Notes on a minibinder for a thioredoxin family protein

The binder covers the face of the target built around its Cys-Ala-Lys-Cys loop, the motif that carries the redox chemistry in many thioredoxin-like proteins. Around this loop lie a greasy patch with a phenylalanine at its centre, a short acidic helix and an arginine at the edge. The target is a thioredoxin family protein from the TACK group of archaea, and the binder is a 63-residue chain of three helices. Structures and binding effects alike are computed, not measured, and could be wrong.

Target sequence: MAYDMDCLSAFKFVDLYRESSLMNKFIYRHIVIYRMWYFMEVIVKIFGTEPPCAKCKATEKVAKEVAEEFSGKVKVVKLSALSEEADRYGVFITPSIVVNDKLVFSGRVPSKNELKKAIEEAMASQP
Starting binder sequence: GDDEDDFVKQNEAILERNVRILQRKGVKDPEEIERFADEYRRAVRRGDGEEAAKLFKDMLKRL

On the target, C53, A54 and K55 belong to the cysteine loop, F92, I93 and T94 to the greasy patch and the loop it sits on, E84 and D87 to the acidic helix, and R108 to the edge. The starting binder had no reliably modelled placement, so its contacts could not be read. It was the first running best.

Trial 1. The swaps were N18A/Y40M, on binder helices 1 and 2. What N18 and Y40 touched could not be read. Owing to N18A/Y40M, the complex was predicted to weaken, and the running best stayed. The new residues had no dependable placement either. One possible reason is lost polarity: alanine and methionine side chains cannot hydrogen-bond as asparagine and tyrosine can.

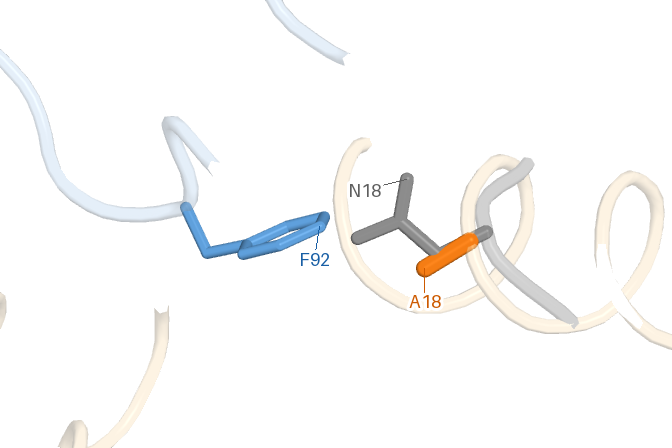
Close-up of N18A near target F92, with the old side chain gray, the new one orange and the target blue. Here and below, any dashes link polar atoms that lie close in one sampled model; the text follows the consensus of the predictions, so the two can differ.

Trial 2. Three binder swaps came together, Q10D/E50Y/F56E, the first on helix 1 and the others on helix 3. The old contacts were again unreadable. Variant Q10D/E50Y/F56E, scored against the target: a predicted loss in affinity. It was dropped, and its own contacts stayed unclear. F56E may have contributed, since it puts a charge where a large nonpolar ring had been, but the three were not separated.

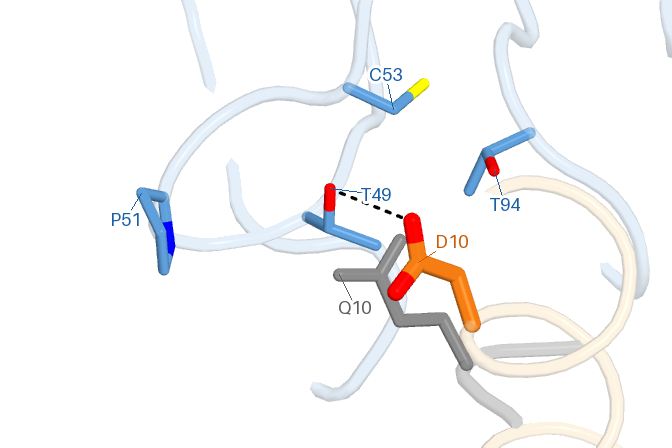
Close-up of Q10D with target residues T49, P51, C53 and T94.

Trial 3. Next came I21L/Y40D/E50K, one swap on each binder helix, with no readable contacts for the old residues. Re: I21L/Y40D/E50K on this binder, it was predicted to bind the target more loosely, and the running best was kept. No new contact could be trusted. I21L is a mild change, whereas Y40D trades a ring for a charge and E50K reverses a charge, so those two are the likelier suspects.

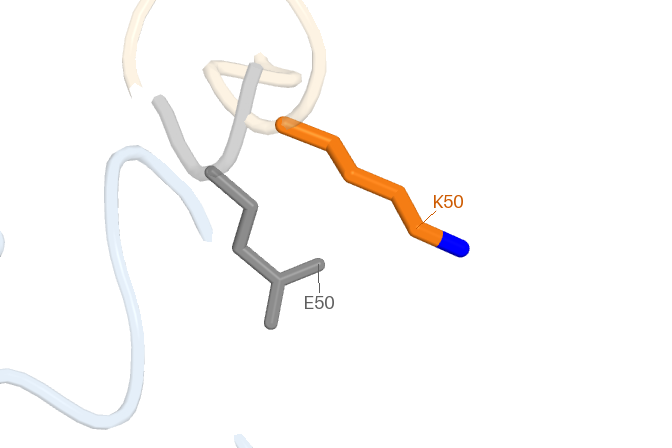
Close-up of E50K, with no target residue close enough to be drawn.

Trial 4. The set was N18Y/E50Y/A52W, with N18 on helix 1 and the other two on helix 3 of the binder. Nothing firm was known of what they touched. Judged against the running best, N18Y/E50Y/A52W was predicted to confer diminished binding to the target, and it was not carried forward. The new side chains had no clear partners. All three are large aromatics, and crowding is a plausible cause.

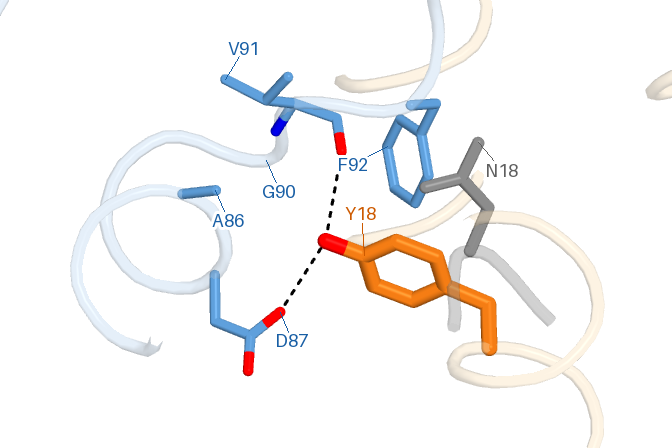
Close-up of N18Y with target residues A86, D87, G90, V91 and F92.

Trial 5. G1S was a single swap in the loose stretch at the start of the binder, where G1 had no readable contact. Applied to the running best, G1S was predicted to be binding-neutral, so the running best did not change. S1 gained no identifiable partner. Adding one small polar group at the chain end probably altered little.

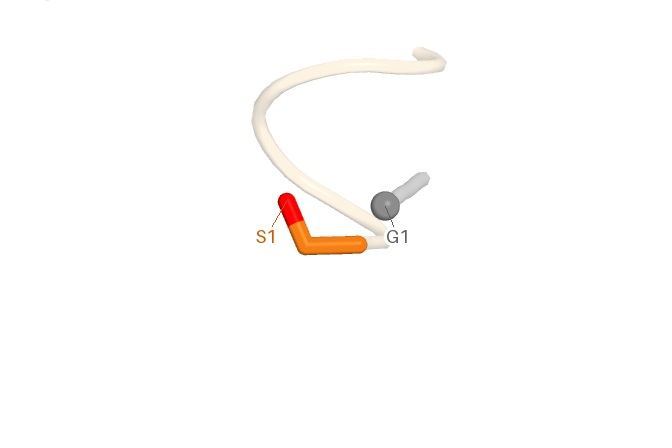
Close-up of G1S, with no target residue close enough to be drawn.

Trial 6. A13P changed one residue on binder helix 1, and the contacts of A13 were not known. Owing to A13P, the complex was predicted to stay about as it was, and the running best was retained. P13 did show a contact, resting against target L82. Alanine and proline are both small and nonpolar, which may be why the exchange cost nothing.

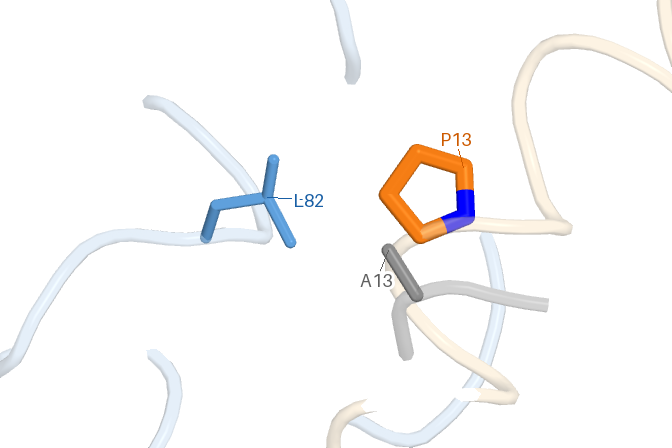
Close-up of A13P beside target L82.

Trial 7. R17F/R24K/F56L combined two swaps on binder helix 1 with one on helix 3, all at positions without readable contacts. Variant R17F/R24K/F56L, scored against the target: a predicted loss in affinity. The running best stayed, and the new residues could not be placed with confidence. R24K keeps its positive charge, but R17F gives one up, which may have hurt near an acidic helix. F56L could also have played a part.

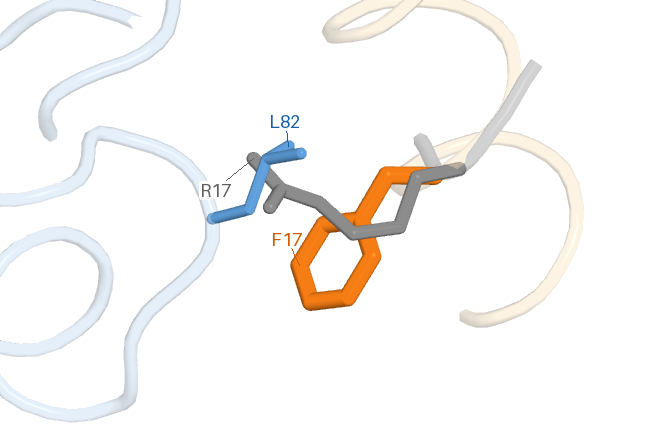
Close-up of R17F near target L82.

Trial 8. A13F/N18I/G47Q put two swaps on binder helix 1 and one in a loop, again with no firm starting contacts. Re: A13F/N18I/G47Q on this binder, the prediction was looser binding to the target, and the set was discarded. Its contacts were no clearer. A13F adds much bulk and N18I removes a polar group, and either might be to blame.

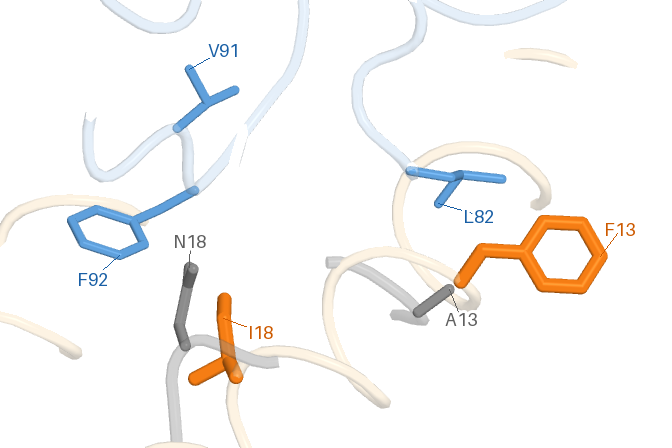
Close-up of A13F and N18I with target residues L82, V91 and F92.

Trial 9. R17K was tested alone on binder helix 1, with the partners of R17 still unreadable. Judged against the running best, R17K was predicted to confer no change in binding to the target, and the running best was kept. K17 had no reliable contact. Lysine preserves the positive charge, a likely reason for the flat result.

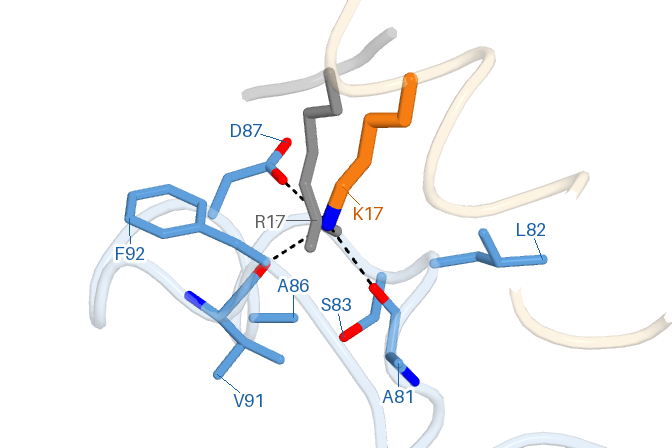
Close-up of R17K with target residues A81, L82, S83, A86, D87, V91 and F92.

Trial 10. K57T was a single swap on binder helix 3, where the contacts of K57 were not resolved. Applied to the running best, K57T was predicted to be binding-neutral, so nothing was carried forward. T57 had no trustworthy contact. The result suggests that a positive charge at this position was not essential in this version of the binder.

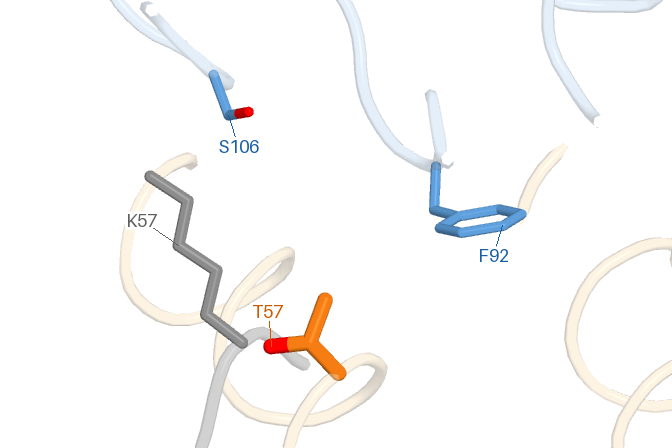
Close-up of K57T with target residues F92 and S106.

Trial 11. F56M replaced a ring with a flexible chain on binder helix 3, and the contacts of F56 were unknown. Owing to F56M, the complex was predicted to strengthen by a large margin, and this version became the running best. M56 now lay against target F92. Methionine is nonpolar and bends easily, which may help it fit against that ring. With no readable contacts for F56, the comparison stays incomplete.

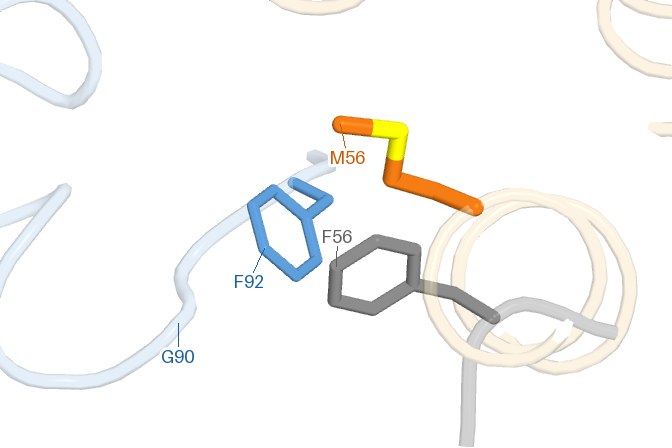
Close-up of F56M with target residues G90 and F92.

Trial 12. K57N returned to binder helix 3, where K57 could now be seen resting on target F92. Variant K57N, scored against the target: no real change in predicted affinity. The running best remained. N57 still touched F92, and keeping that contact may be why the loss of charge did not register.

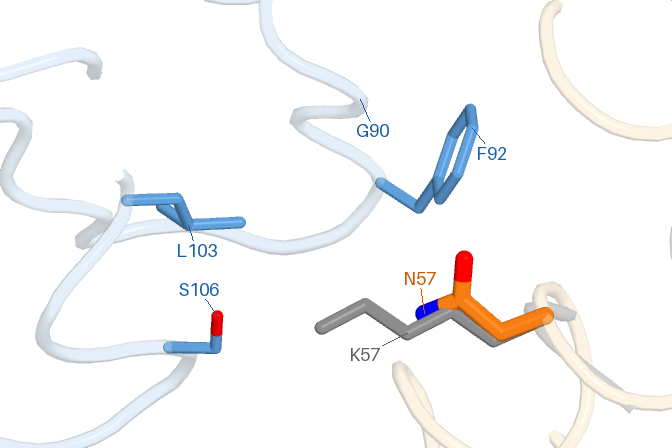
Close-up of K57N with target residues G90, F92, L103 and S106.

Trial 13. F7H/A13P paired two swaps on binder helix 1. F7 had rested on target K55 and A13 on L82. Re: F7H/A13P on this binder, it was predicted to bind the target more tightly, and it became the running best. H7 kept K55 and added a side-chain hydrogen bond to the backbone of T94, while P13 kept L82. Contacts from D3, D6 and Q10 to the cysteine loop region were lost. The new hydrogen bond may have outweighed them, though the pair was not split on this background.

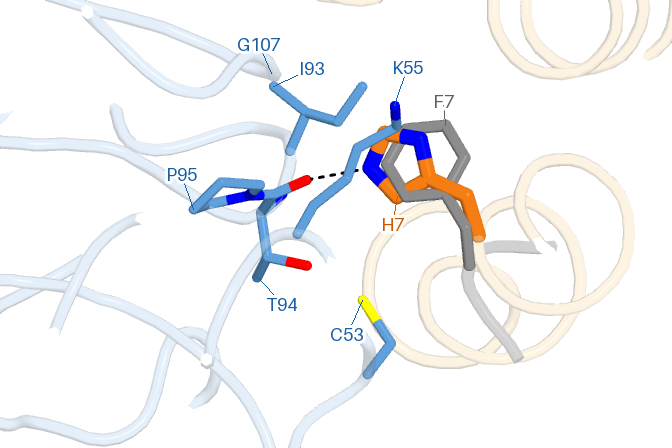
Close-up of F7H with target residues C53, K55, I93, T94, P95 and G107.

Trial 14. E4T/I14V changed two more residues of binder helix 1. E4 had no lasting contact, and I14 touched target A81, L82, F92 and T94. Judged against the running best, E4T/I14V was predicted to confer no change in binding to the target, so it was set aside. T4 found no partner, and V14 kept only F92. Valine is slightly smaller but still nonpolar; the contacts lost do not explain the flat result.

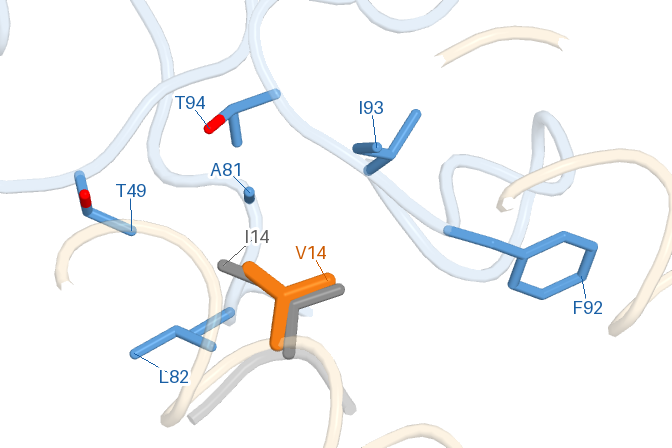
Close-up of I14V with target residues T49, A81, L82, F92, I93 and T94.

Trial 15. H7F/Q10A/K57R restored the original phenylalanine at binder position 7 and changed two other residues. H7 had touched K55 and hydrogen-bonded to the backbone of T94, Q10 had met T49 and C53, and K57 had rested on F92. Applied to the running best, H7F/Q10A/K57R was predicted to favor binding, and it became the running best. F7 met K55 and G107, A10 kept C53, and R57 kept F92 while hydrogen-bonding to S106. D6 regained C53 and bonded to the backbone of A54. The new polar contacts may have made up for those lost, but the credit is shared.

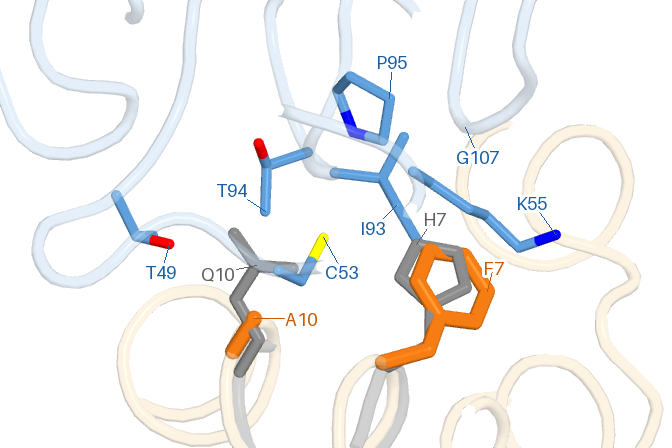
Close-up of H7F and Q10A with target residues T49, C53, K55, I93, T94, P95 and G107.

Trial 16. N11G/I14E/R57L touched helices 1 and 3 of the binder. N11 had rested on I93 and hydrogen-bonded to the backbone of T94, I14 had sat among A81, L82, F92, I93 and T94, and R57 had held F92 and S106. Owing to N11G/I14E/R57L, the complex was predicted to weaken greatly, and the running best stayed. No dependable placement was left. I14E, which puts a charge in a greasy pocket, is a likely contributor, but the others removed polar contacts too.

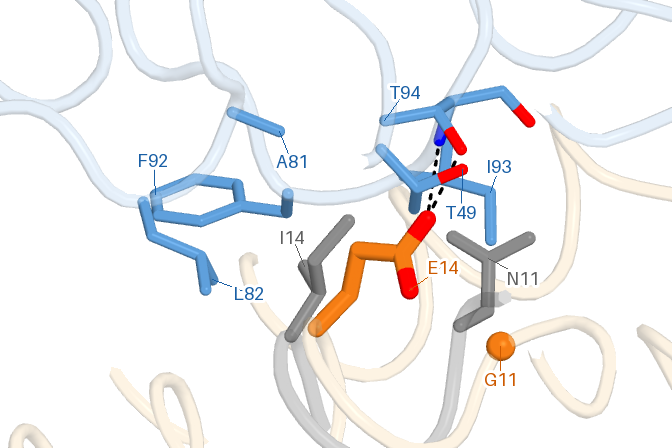
Close-up of N11G and I14E with target residues T49, A81, L82, F92, I93 and T94.

Trial 17. E50F/A52E/L60A changed three residues of binder helix 3. E50 had formed a salt bridge with target R108, A52 had only grazed I93, and L60 had rested on F92. Variant E50F/A52E/L60A, scored against the target: a large predicted loss in affinity. It was not kept, and the binder's placement was no longer dependable. Losing the charge that paired with R108 and trimming L60 could both have mattered, and the trial cannot rank them.

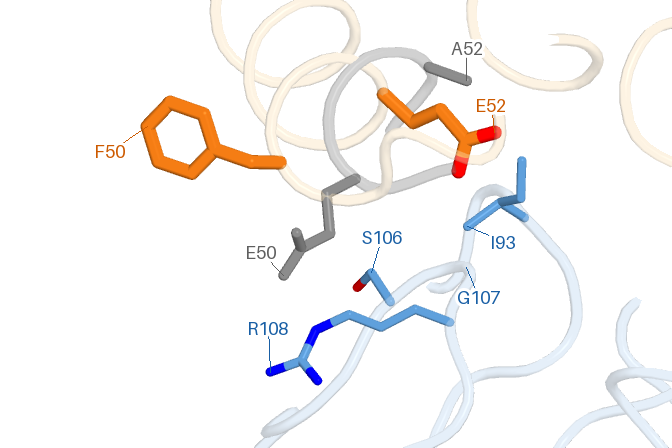
Close-up of E50F and A52E with target residues I93, S106, G107 and R108.

The overall best was the trial 15 design, predicted to be far better than the start. It differs from the start by Q10A, A13P, F56M and K57R.

Final binder sequence: GDDEDDFVKANEPILERNVRILQRKGVKDPEEIERFADEYRRAVRRGDGEEAAKLMRDMLKRL

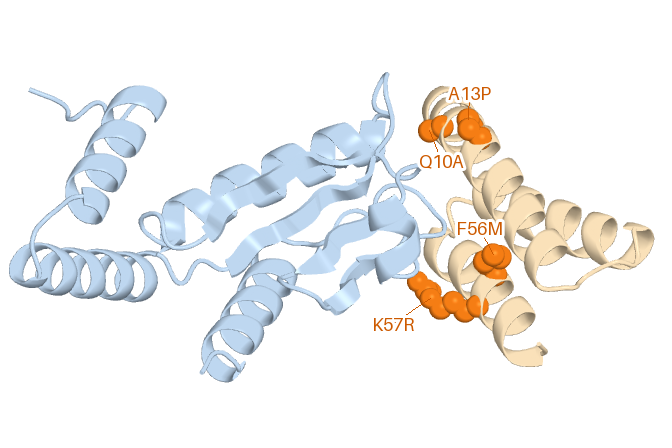
The whole final complex, with the target pale blue, the binder pale orange and the side chains that differ from the start as orange spheres.

What this target wants from a binder, as far as the predictions favor anything, is a nonpolar core around F92 with polar contacts around it. In the core, binder position 56 favors methionine, the clearest single result. Position 14 suits isoleucine, with valine apparently tolerated and a charge best avoided. L60 also rests on F92 and is better left untrimmed, though its only test was in a group. Position 13 accepts alanine or proline, and the one larger residue tried there came in a losing set.

Around the core, position 17 favors a positive charge: R17 pairs with target D87, and lysine was neutral in an early background. N18 and Y40 hydrogen-bond to the backbone of F92, and N11 to that of T94. Every set that replaced one of them lost, so keeping them is the cautious choice. E50 pairs with R108, and all its replacements, none acidic, were in losing sets. Position 57 is tolerant: threonine and asparagine were neutral, and arginine, which reaches S106, came in a winning set.

Near the cysteine loop, position 10 can be a small alanine against C53, and D6 is worth keeping for its contacts with C53 and A54. Position 7 is unsettled, since phenylalanine and histidine each arrived in a winning set.